Engineer: The target is an attacin C-terminal domain-containing protein from Muscinae: MGLSLTTNTHGVSNLNVSISQTVGDEKFKTLAGLFANMSLEGAPFFRGVFGEIQFSGNSLGISYAHVAYNGINLQNYLRLNIFRDPYESIDLKMFHNETRFNNSFGFRRFGGNLSWTYFAGHSIGFGFSQSTALNTTAMEAIFKLNLWKSEKGNCSLDLNSNLIHFIRGPLEGHQDVMASLTISFAL

The starting minibinder is: QSDKDIDEVMDEFAEANEEAYERLKKEGKLKERDKEVNKIKKKFYKKYPDKKQQLMMIFDPPKN

Modelled complex:
Amino acid sequence: MGLSLTTNTHGVSNLNVSISQTVGDEKFKTLAGLFANMSLEGAPFFRGVFGEIQFSGNSLGISYAHVAYNGINLQNYLRLNIFRDPYESIDLKMFHNETRFNNSFGFRRFGGNLSWTYFAGHSIGFGFSQSTALNTTAMEAIFKLNLWKSEKGNCSLDLNSNLIHFIRGPLEGHQDVMASLTISFAL
Amino acid sequence: QSDKDIDEVMDEFAEANEEAYERLKKEGKLKERDKEVNKIKKKFYKKYPDKKQQLMMIFDPPKN
């Protein structure tokens, strides 16, 4: 189970709640779950399902959500483990996000990042993204810091941060920062 | 309730940001660009309340 609070530099905040179940072993695992995300400005929330398969350190995932205006959001990603030893790992992630609303408007956002993770789940990553909504291209920096983990390892607190810097489109030269605090529980 | 479709709103948003950039450049205040973009986002959320969630998905998408 997960609970996240996210905010950005101009005060747009979201609360996310998720629950999931994992089945499988160390070589092959399947994860499936539900989530809901609500803007703290009191607007309608997103709600959906997600699933992931994990194989040999790699993962492939998908989510499907209902969004405002009878719309749908579909996400998928592939995470490839490039290097791993007991102390660190290097991963490549590629993602695609599509949103469609009932008035026929739709857009896609896609990209990828290369990340380095060490020890108890601290990471830094760099990547690019593109969106068809405003024909934008951006560079992204992604950070994760594991702030605390229980002795059993079944409960954790993480800080995630994402910096986006637009390099193409009407927002070229603009930067924004997002930060989220996540509590995770496993039984 | 607005007569504009979302594509027209997107064009208006792009024009507003381009105009703001040129104004800040002429005034020598480009370090204020991020603050101005964020003001324009909030202005559009208020101006088009019937499209606010569509705009938020575009301007400030939630992360998984």
């Amino acid at each position: 189970m997960g609970l996240s609070l996210t905010t950005n530099t101009h005060g747009v905040s979201n609360l996310n709640v998720s629950i999931s179940q994992t089945v499988g072993d160390e070589k092959f695992k399947t994860l499936a779950g539900l989530f809901a995300n609500m803007s703290l400005e009191g607007a309608p929330f997103f709600r959906g399902v997600f699933g992931e398969i994990q194989f040999s350190g790699n993962s492939l995932g998908i989510s499907y959500a209902h969004v405002a205006y009878n719309g749908i959001n579909l996400q998928n990603y592939l995470r490839l483990n490039i290097f791993r030893d007991p102390y660190e790992s290097i991963d490549l992630k590629m993602f695609h996000n599509e949103t469609r609303f009932n008035n026929s408007f739709g857009f896609r956002r896609f990209g990828g990042n290369l990340s380095w993770t060490y020890f108890a789940g601290h990471s830094i990553g760099f990547g690019f993204s593109q969106s068809t909504a405003l024909n934008t291209t951006a560079m992204e920096a992604i950070f994760k810091l594991n702030l605390w983990k229980s002795e059993k390892g079944n409960c954790s607190l993480d800080l995630n941060s994402n910096l986006i810097h637009f390099i193409r489109g009407p927002l070229e030269g603009h930067q924004d920062v997002m930060a989220s605090l996540t509590i995770s529980f496993a039984l | 309730q607005s007569d504009k479709d979302i594509d027209e709103v997107m064009d208006e948003f792009a024009e507003a940001n381009e105009e703001a950039y040129e104004r800040l450049k002429k005034e020598g205040k480009l370090k204020e660009r991020d603050k101005e973009v964020n003001k324009i986002k909030k202005k559009f959320y208020k101006k088009y309340p019937d499209k606010k969630q569509q705009l938020m998905m575009i301007f400030d998408p939630p992360k998984n």

Analyst: All structures and binding effects here are computed estimates, untested by experiment.

Engineer: Consider V37T/K63R in the binder. Does it raise, lower or preserve binding?

Analyst: Preserves it, by prediction. T37 keeps valine's contact with target H174 but loses L171. R63 forms a salt bridge with target E140, yet sits near the positive R109, so gains and costs may cancel. The starting design remains the current lead.

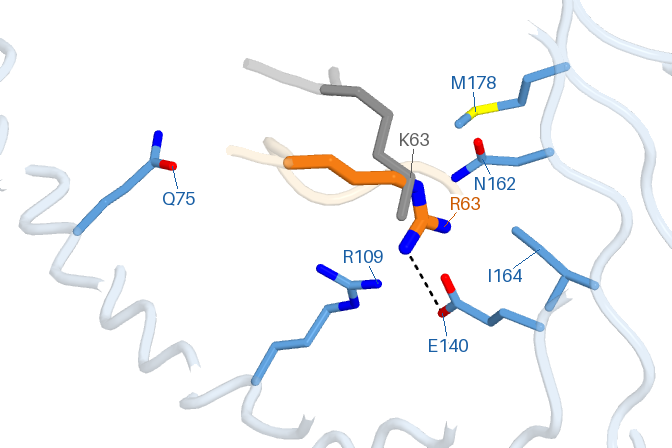
K63R near target R109, E140 and M178, with the old side chain gray, the new one orange and target residues blue. These views use one predicted model apiece and draw its polar contacts as dashes; the discussion ignores those that don't recur across predictions.

Engineer: How would you rate D60H/P62M?

Analyst: Most likely neutral in the model, so neither change is kept. Histidine at loop position 60 removes a negative charge near target D176, but gives up hydrogen bonds to target N8 and H10. M62 rests against target F46, as proline does.

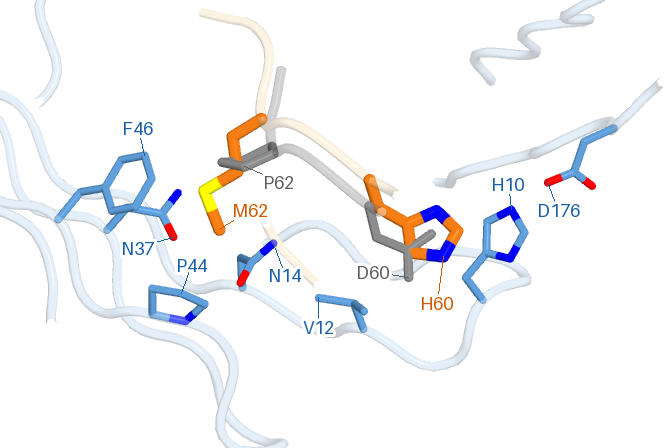
D60H/P62M with target H10, F46 and D176.

Engineer: If you tried K41P/P49L, what would you anticipate?

Analyst: A steep predicted decline, with no reliable bound arrangement. In the current lead, K41 on helix 2 lies against target H10, while loop residue P49 makes no consistent contact. Proline could disrupt that helix, though either change might be responsible.

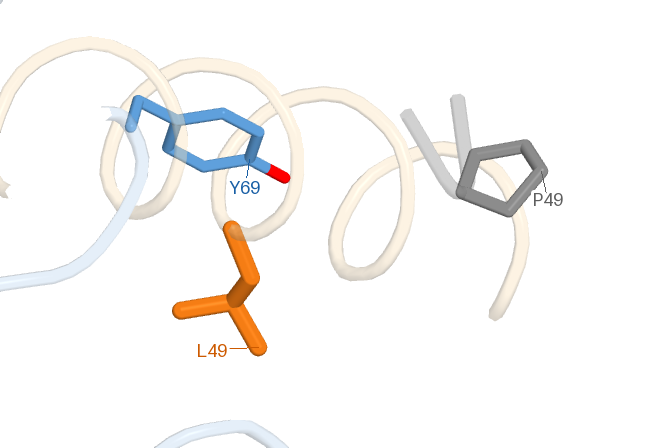
P49L overlaid on the earlier design's pose, near target Y69.

Engineer: Would D34L/K52R be preferred over the current lead?

Analyst: No, the lead is predicted to bind far better, and the mutant's placement is uncertain. Binder D34 hydrogen-bonds to target H174 and the Q175 backbone, which a leucine side chain cannot do. That is a plausible cause, but K52, which grazes target E41, changes too.

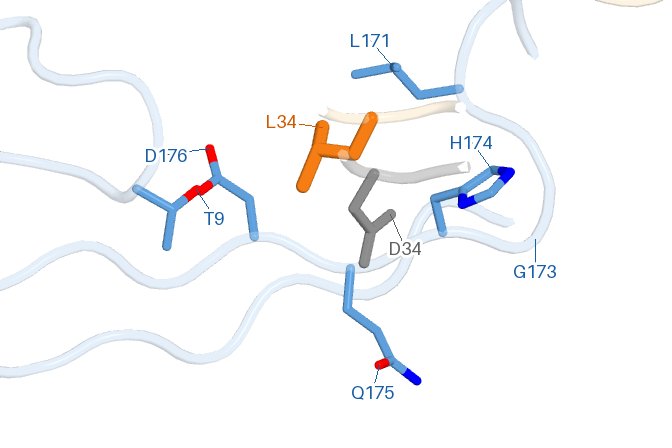
D34L beside target H174, Q175 and D176.

Engineer: Consider N38L/N64S. Does binding rise, fall or hold?

Analyst: It is expected to hold, and the lead stays. On helix 2, L38 still touches target H10 but lacks asparagine's hydrogen bond. At the binder's tail, S64 gains a hydrogen bond to target Q75, possibly compensating.

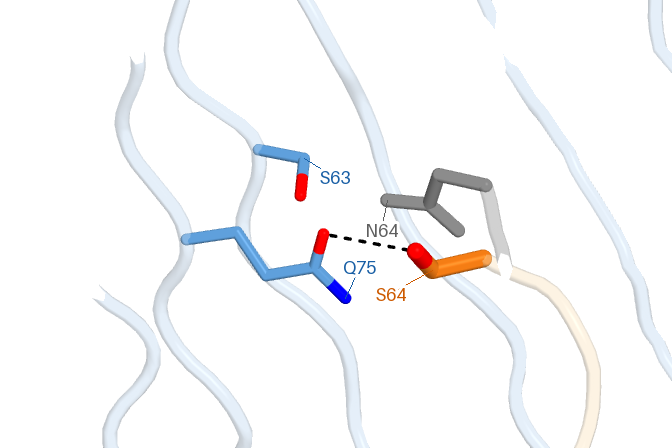
N64S near target S63 and Q75.

Engineer: Rate I6L/K41Q as a modification.

Analyst: Very harmful, by prediction, and no trustworthy complex emerges. In the lead, I6 on helix 1 meets target F105 and K41 meets target H10. Glutamine removes a positive charge and leucine alters the branching, but I cannot separate their effects.

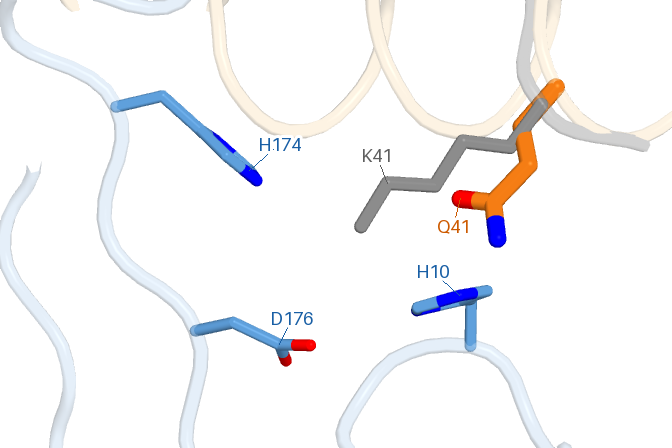
K41Q overlaid on the earlier design's pose, with target H10, H174 and D176.

Engineer: What would you expect from P49Y/Q53N?

Analyst: A large predicted decline, again without a dependable pose. Q53 on helix 3 nestles against target A43, P44, A68 and Y69, and asparagine may be too short for that. This mutant also shares the loss of binder P49 with K41P/P49L, so that proline may help shape its loop.

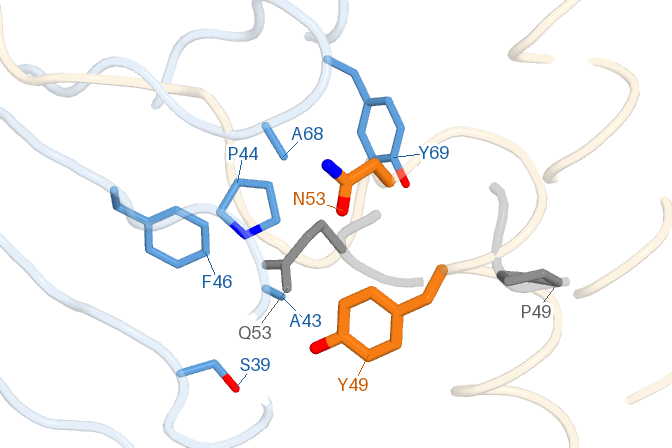
P49Y/Q53N overlaid on the earlier design's pose, with target A43, P44, A68 and Y69.

Engineer: Would N17D/F59Y engage the target better than the current lead?

Analyst: No, the model favors the lead. N17 on helix 1 rests on target L171, whereas D17 only brushes it. Y59 keeps phenylalanine's contact with target L134, but binder F13 loses both leucines. Added polarity may suit this greasy patch poorly.

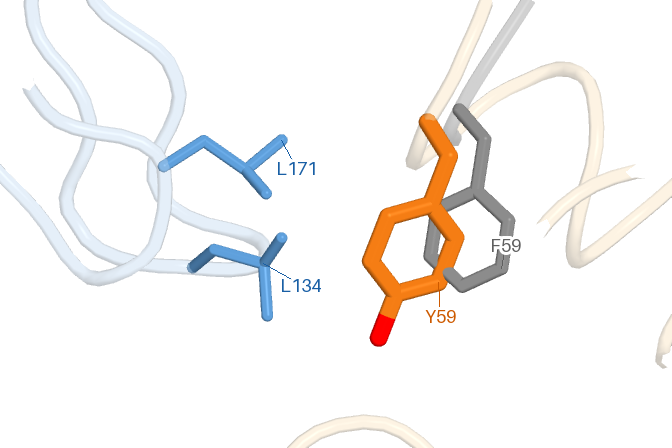
F59Y beside target L134 and L171.

Engineer: Consider V37L/K52H. Which way does binding go?

Analyst: Sharply down in the prediction, with no credible docking. Binder V37 sits against target L171 and H174. Threonine, similar in shape, was tolerated, so leucine may crowd the site. However, both mutants that replace binder K52 fare badly, despite its faint target contact.

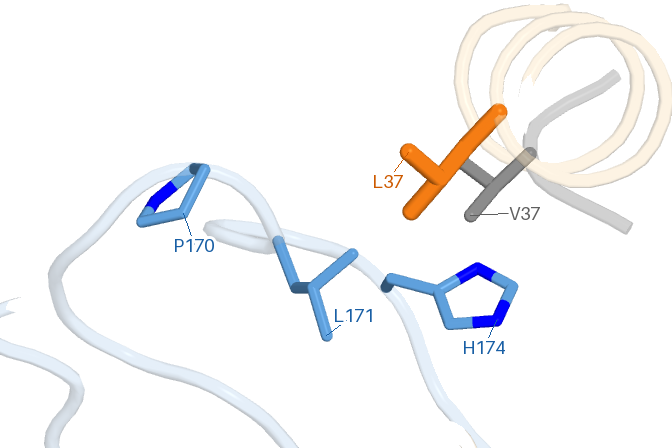
V37L near target P170, L171 and H174.

Engineer: How do you rate D60N/P62G/K63Q?

Analyst: Beneficial, the model suggests, and it becomes the current lead. In the binder's tail, N60 gives up aspartate's hydrogen bonds but removes the like charge near target D176. G62 leaves target F46, while Q63, replacing a barely engaged lysine, hydrogen-bonds to target N8 and D176. Charge relief alone may be insufficient, since D60H/P62M was neutral, and the credit belongs to the trio.

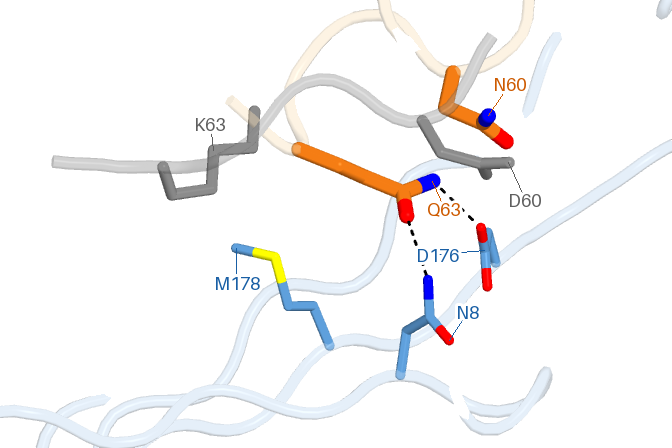
D60N and K63Q with target N8, D176 and M178, the old binder overlaid on the new pose.

Engineer: If you tried M10L/V37A/I58W, what would follow?

Analyst: A large drop in predicted binding. Binder L10 keeps target F105 but loses methionine's contacts with A133 and L134, while A37 still touches target H174. On helix 3, W58 retains target F107, A133 and L134 but loses F105. Tryptophan may be too bulky here, although it is not isolated.

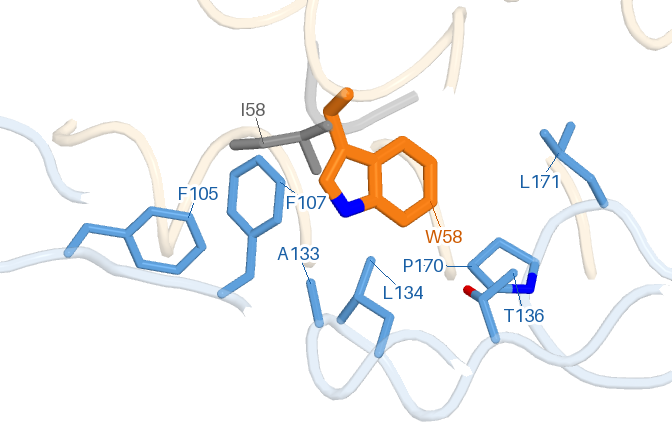
I58W among target F105, F107, A133 and L134.

Engineer: Would K51F/I58F be preferred over the lead?

Analyst: No, it is predicted to be far weaker, and the binder shifts. F51 loses lysine's light touch on target Y69. Like tryptophan, F58 loses target F105, and binder F13 again parts from target L134. The repetition suggests that aromatic rings fit position 58 poorly.

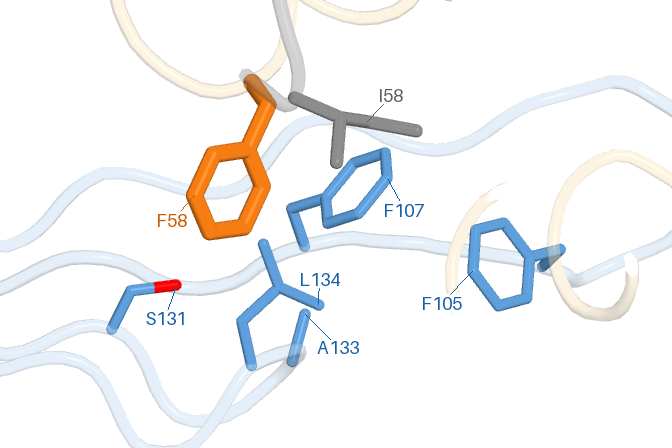
I58F among target F105, F107, A133 and L134.

Engineer: Consider E18I/D34S. Does it raise, lower or preserve binding?

Analyst: Raises it, by prediction, so both changes enter the lead. On helix 1, I18 adds a hydrophobic contact with target P170 where glutamate had nothing steady. S34 packs less than aspartate but keeps the hydrogen bonds to target H174 and the Q175 backbone. Shedding negative charge near the target's E172 and D176 might also help.

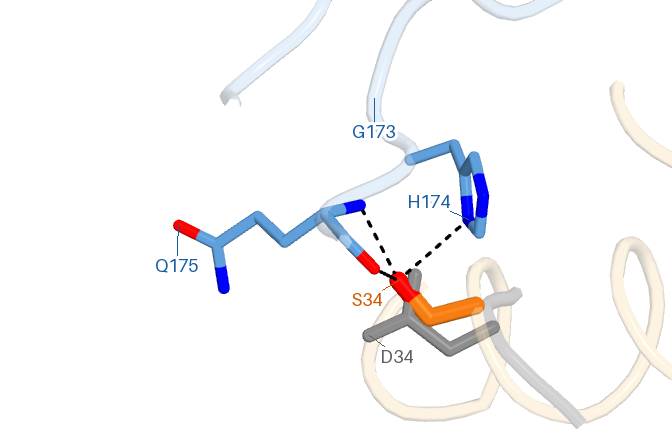
D34S beside target G173, H174 and Q175.

Engineer: Rate Y21F/I58L.

Analyst: Probably neutral in the model, and not carried forward. Binder position 21 only skims target E172 with either ring. L58 loses target L134 but holds F107 and, unlike the aromatic replacements, F105. That fits a preference for a medium aliphatic side chain.

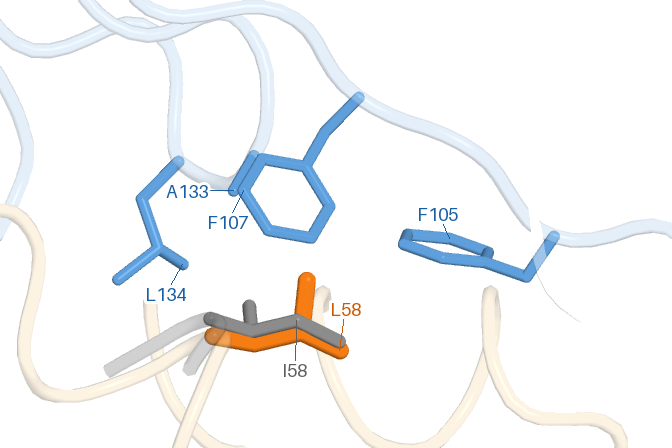
I58L with target F105, F107 and L134.

Engineer: What would you anticipate from S34D/Q63E?

Analyst: A predicted decline. D34 regains its packing on target H174 and Q175 with the same hydrogen-bond partners as serine. In this lead, Q63 only lightly touches target H10, D176 and M178, while E63 settles against M178. Both changes add negative charge in the vicinity of target D176, so repulsion could outweigh the extra packing.

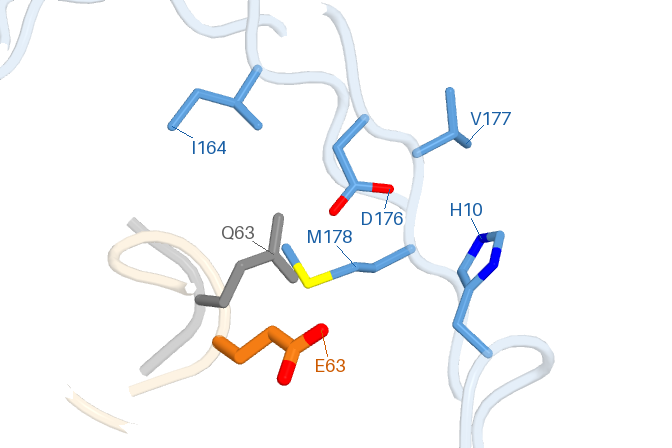
Q63E near target H10, D176 and M178.

Engineer: Would R33Y/Q54H/N60H be preferred?

Analyst: No, the lead is expected to bind far better. Binder R33 hydrogen-bonds to the backbone of target P170 and E172, and tyrosine keeps only the P170 bond. H54 retains target F101 but loses Y69. H60 trades a hydrogen bond to target H10 for bonds to N162 and D176. The binder moves and helix 1 loses contacts with target F105 and L134, perhaps outweighing those gains.

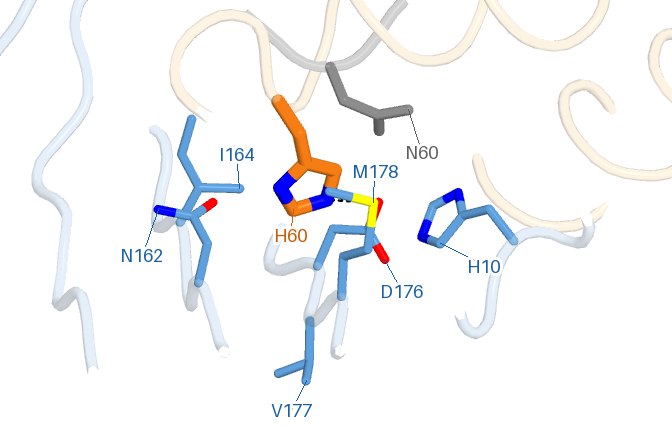
N60H with target H10, N162 and D176, the old binder overlaid on the new pose.

Engineer: Consider D5T/M10K. Is binding raised, lowered or preserved?

Analyst: Raised, according to the model, making this the current lead. Binder position 5 has no regular target contact before or after. K10 loses target A133 but keeps F105 and L134, presumably through its hydrocarbon stem. The contacts don't explain the gain, though the pair does make the binder less negative.

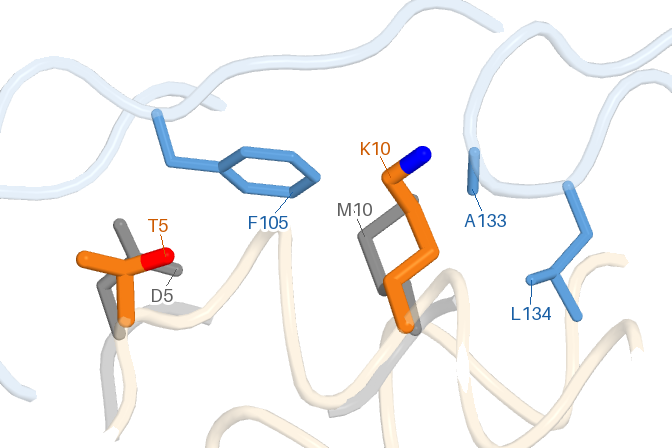
D5T/M10K with target F105, A133 and L134.

Engineer: How would you rate K41R/P61L?

Analyst: Likely harmful by prediction, so the lead stands. Binder K41 now has a hydrogen bond to target H174 and a salt bridge with D176, and arginine loses both, lying against target H10 instead. L61 keeps proline's backbone hydrogen bond to target R109 and its contact with F166. That points toward position 41, without isolating it.

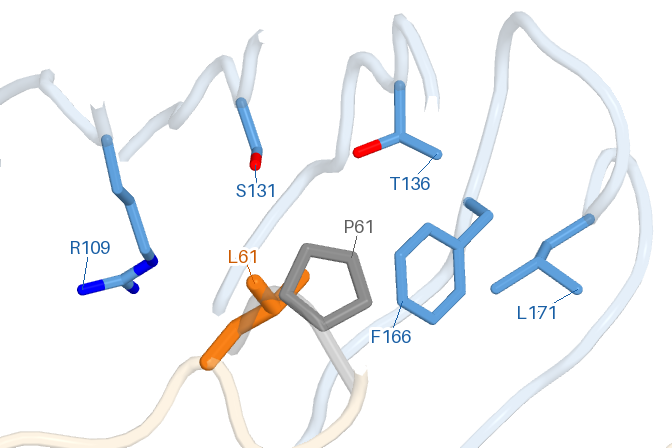
P61L near target R109 and F166.

Engineer: Which design comes out best overall?

Analyst: The one carrying D5T/M10K/E18I/D34S/D60N/P62G/K63Q. It is predicted to bind far better than the start, with a confidently modelled interface: QSDKTIDEVKDEFAEANIEAYERLKKEGKLKERSKEVNKIKKKFYKKYPDKKQQLMMIFNPGQN

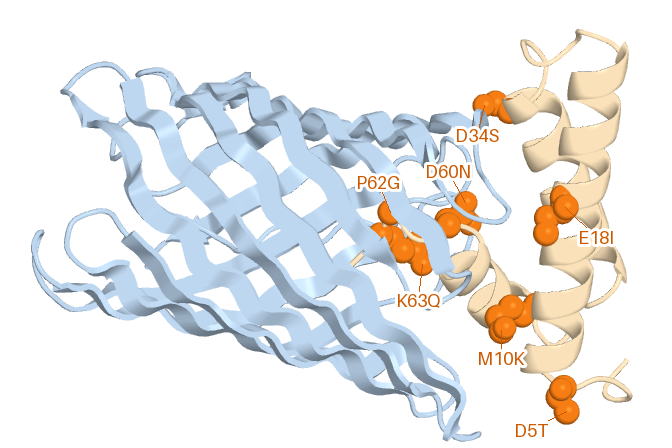
The final complex, with the target pale blue, the binder pale orange and side chains that differ from the start as orange spheres.

Engineer: What does this target want from a binder?

Analyst: The predictions favor hydrophobic coverage of target F105, F107, L134, P170 and L171, supplied by binder I6, F13, A14, I18, I58 and the stem of K10. Position 58 suits isoleucine or leucine. Next to it, binder M57 covers target F46 and F101, with Q53 and Q54 meeting target P44 and Y69, and P61 resting on target F166.

Along target residues 170 to 176, they favor polar partners on helix 2: R33 for the backbone, a small hydrogen-bonding side chain such as S34, and K41 for H174 and D176, with a compact valine or threonine at 37. The favored tail is uncharged at 60 and 63.

They argue against acidic side chains near target D176, aromatics at binder 58, leucine at 34 or 37, and added polarity beside target L134 and L171. Every mutant replacing binder K41, P49 or K52 also fares worse. Since all changes come in combinations, these preferences remain inferences about individual positions.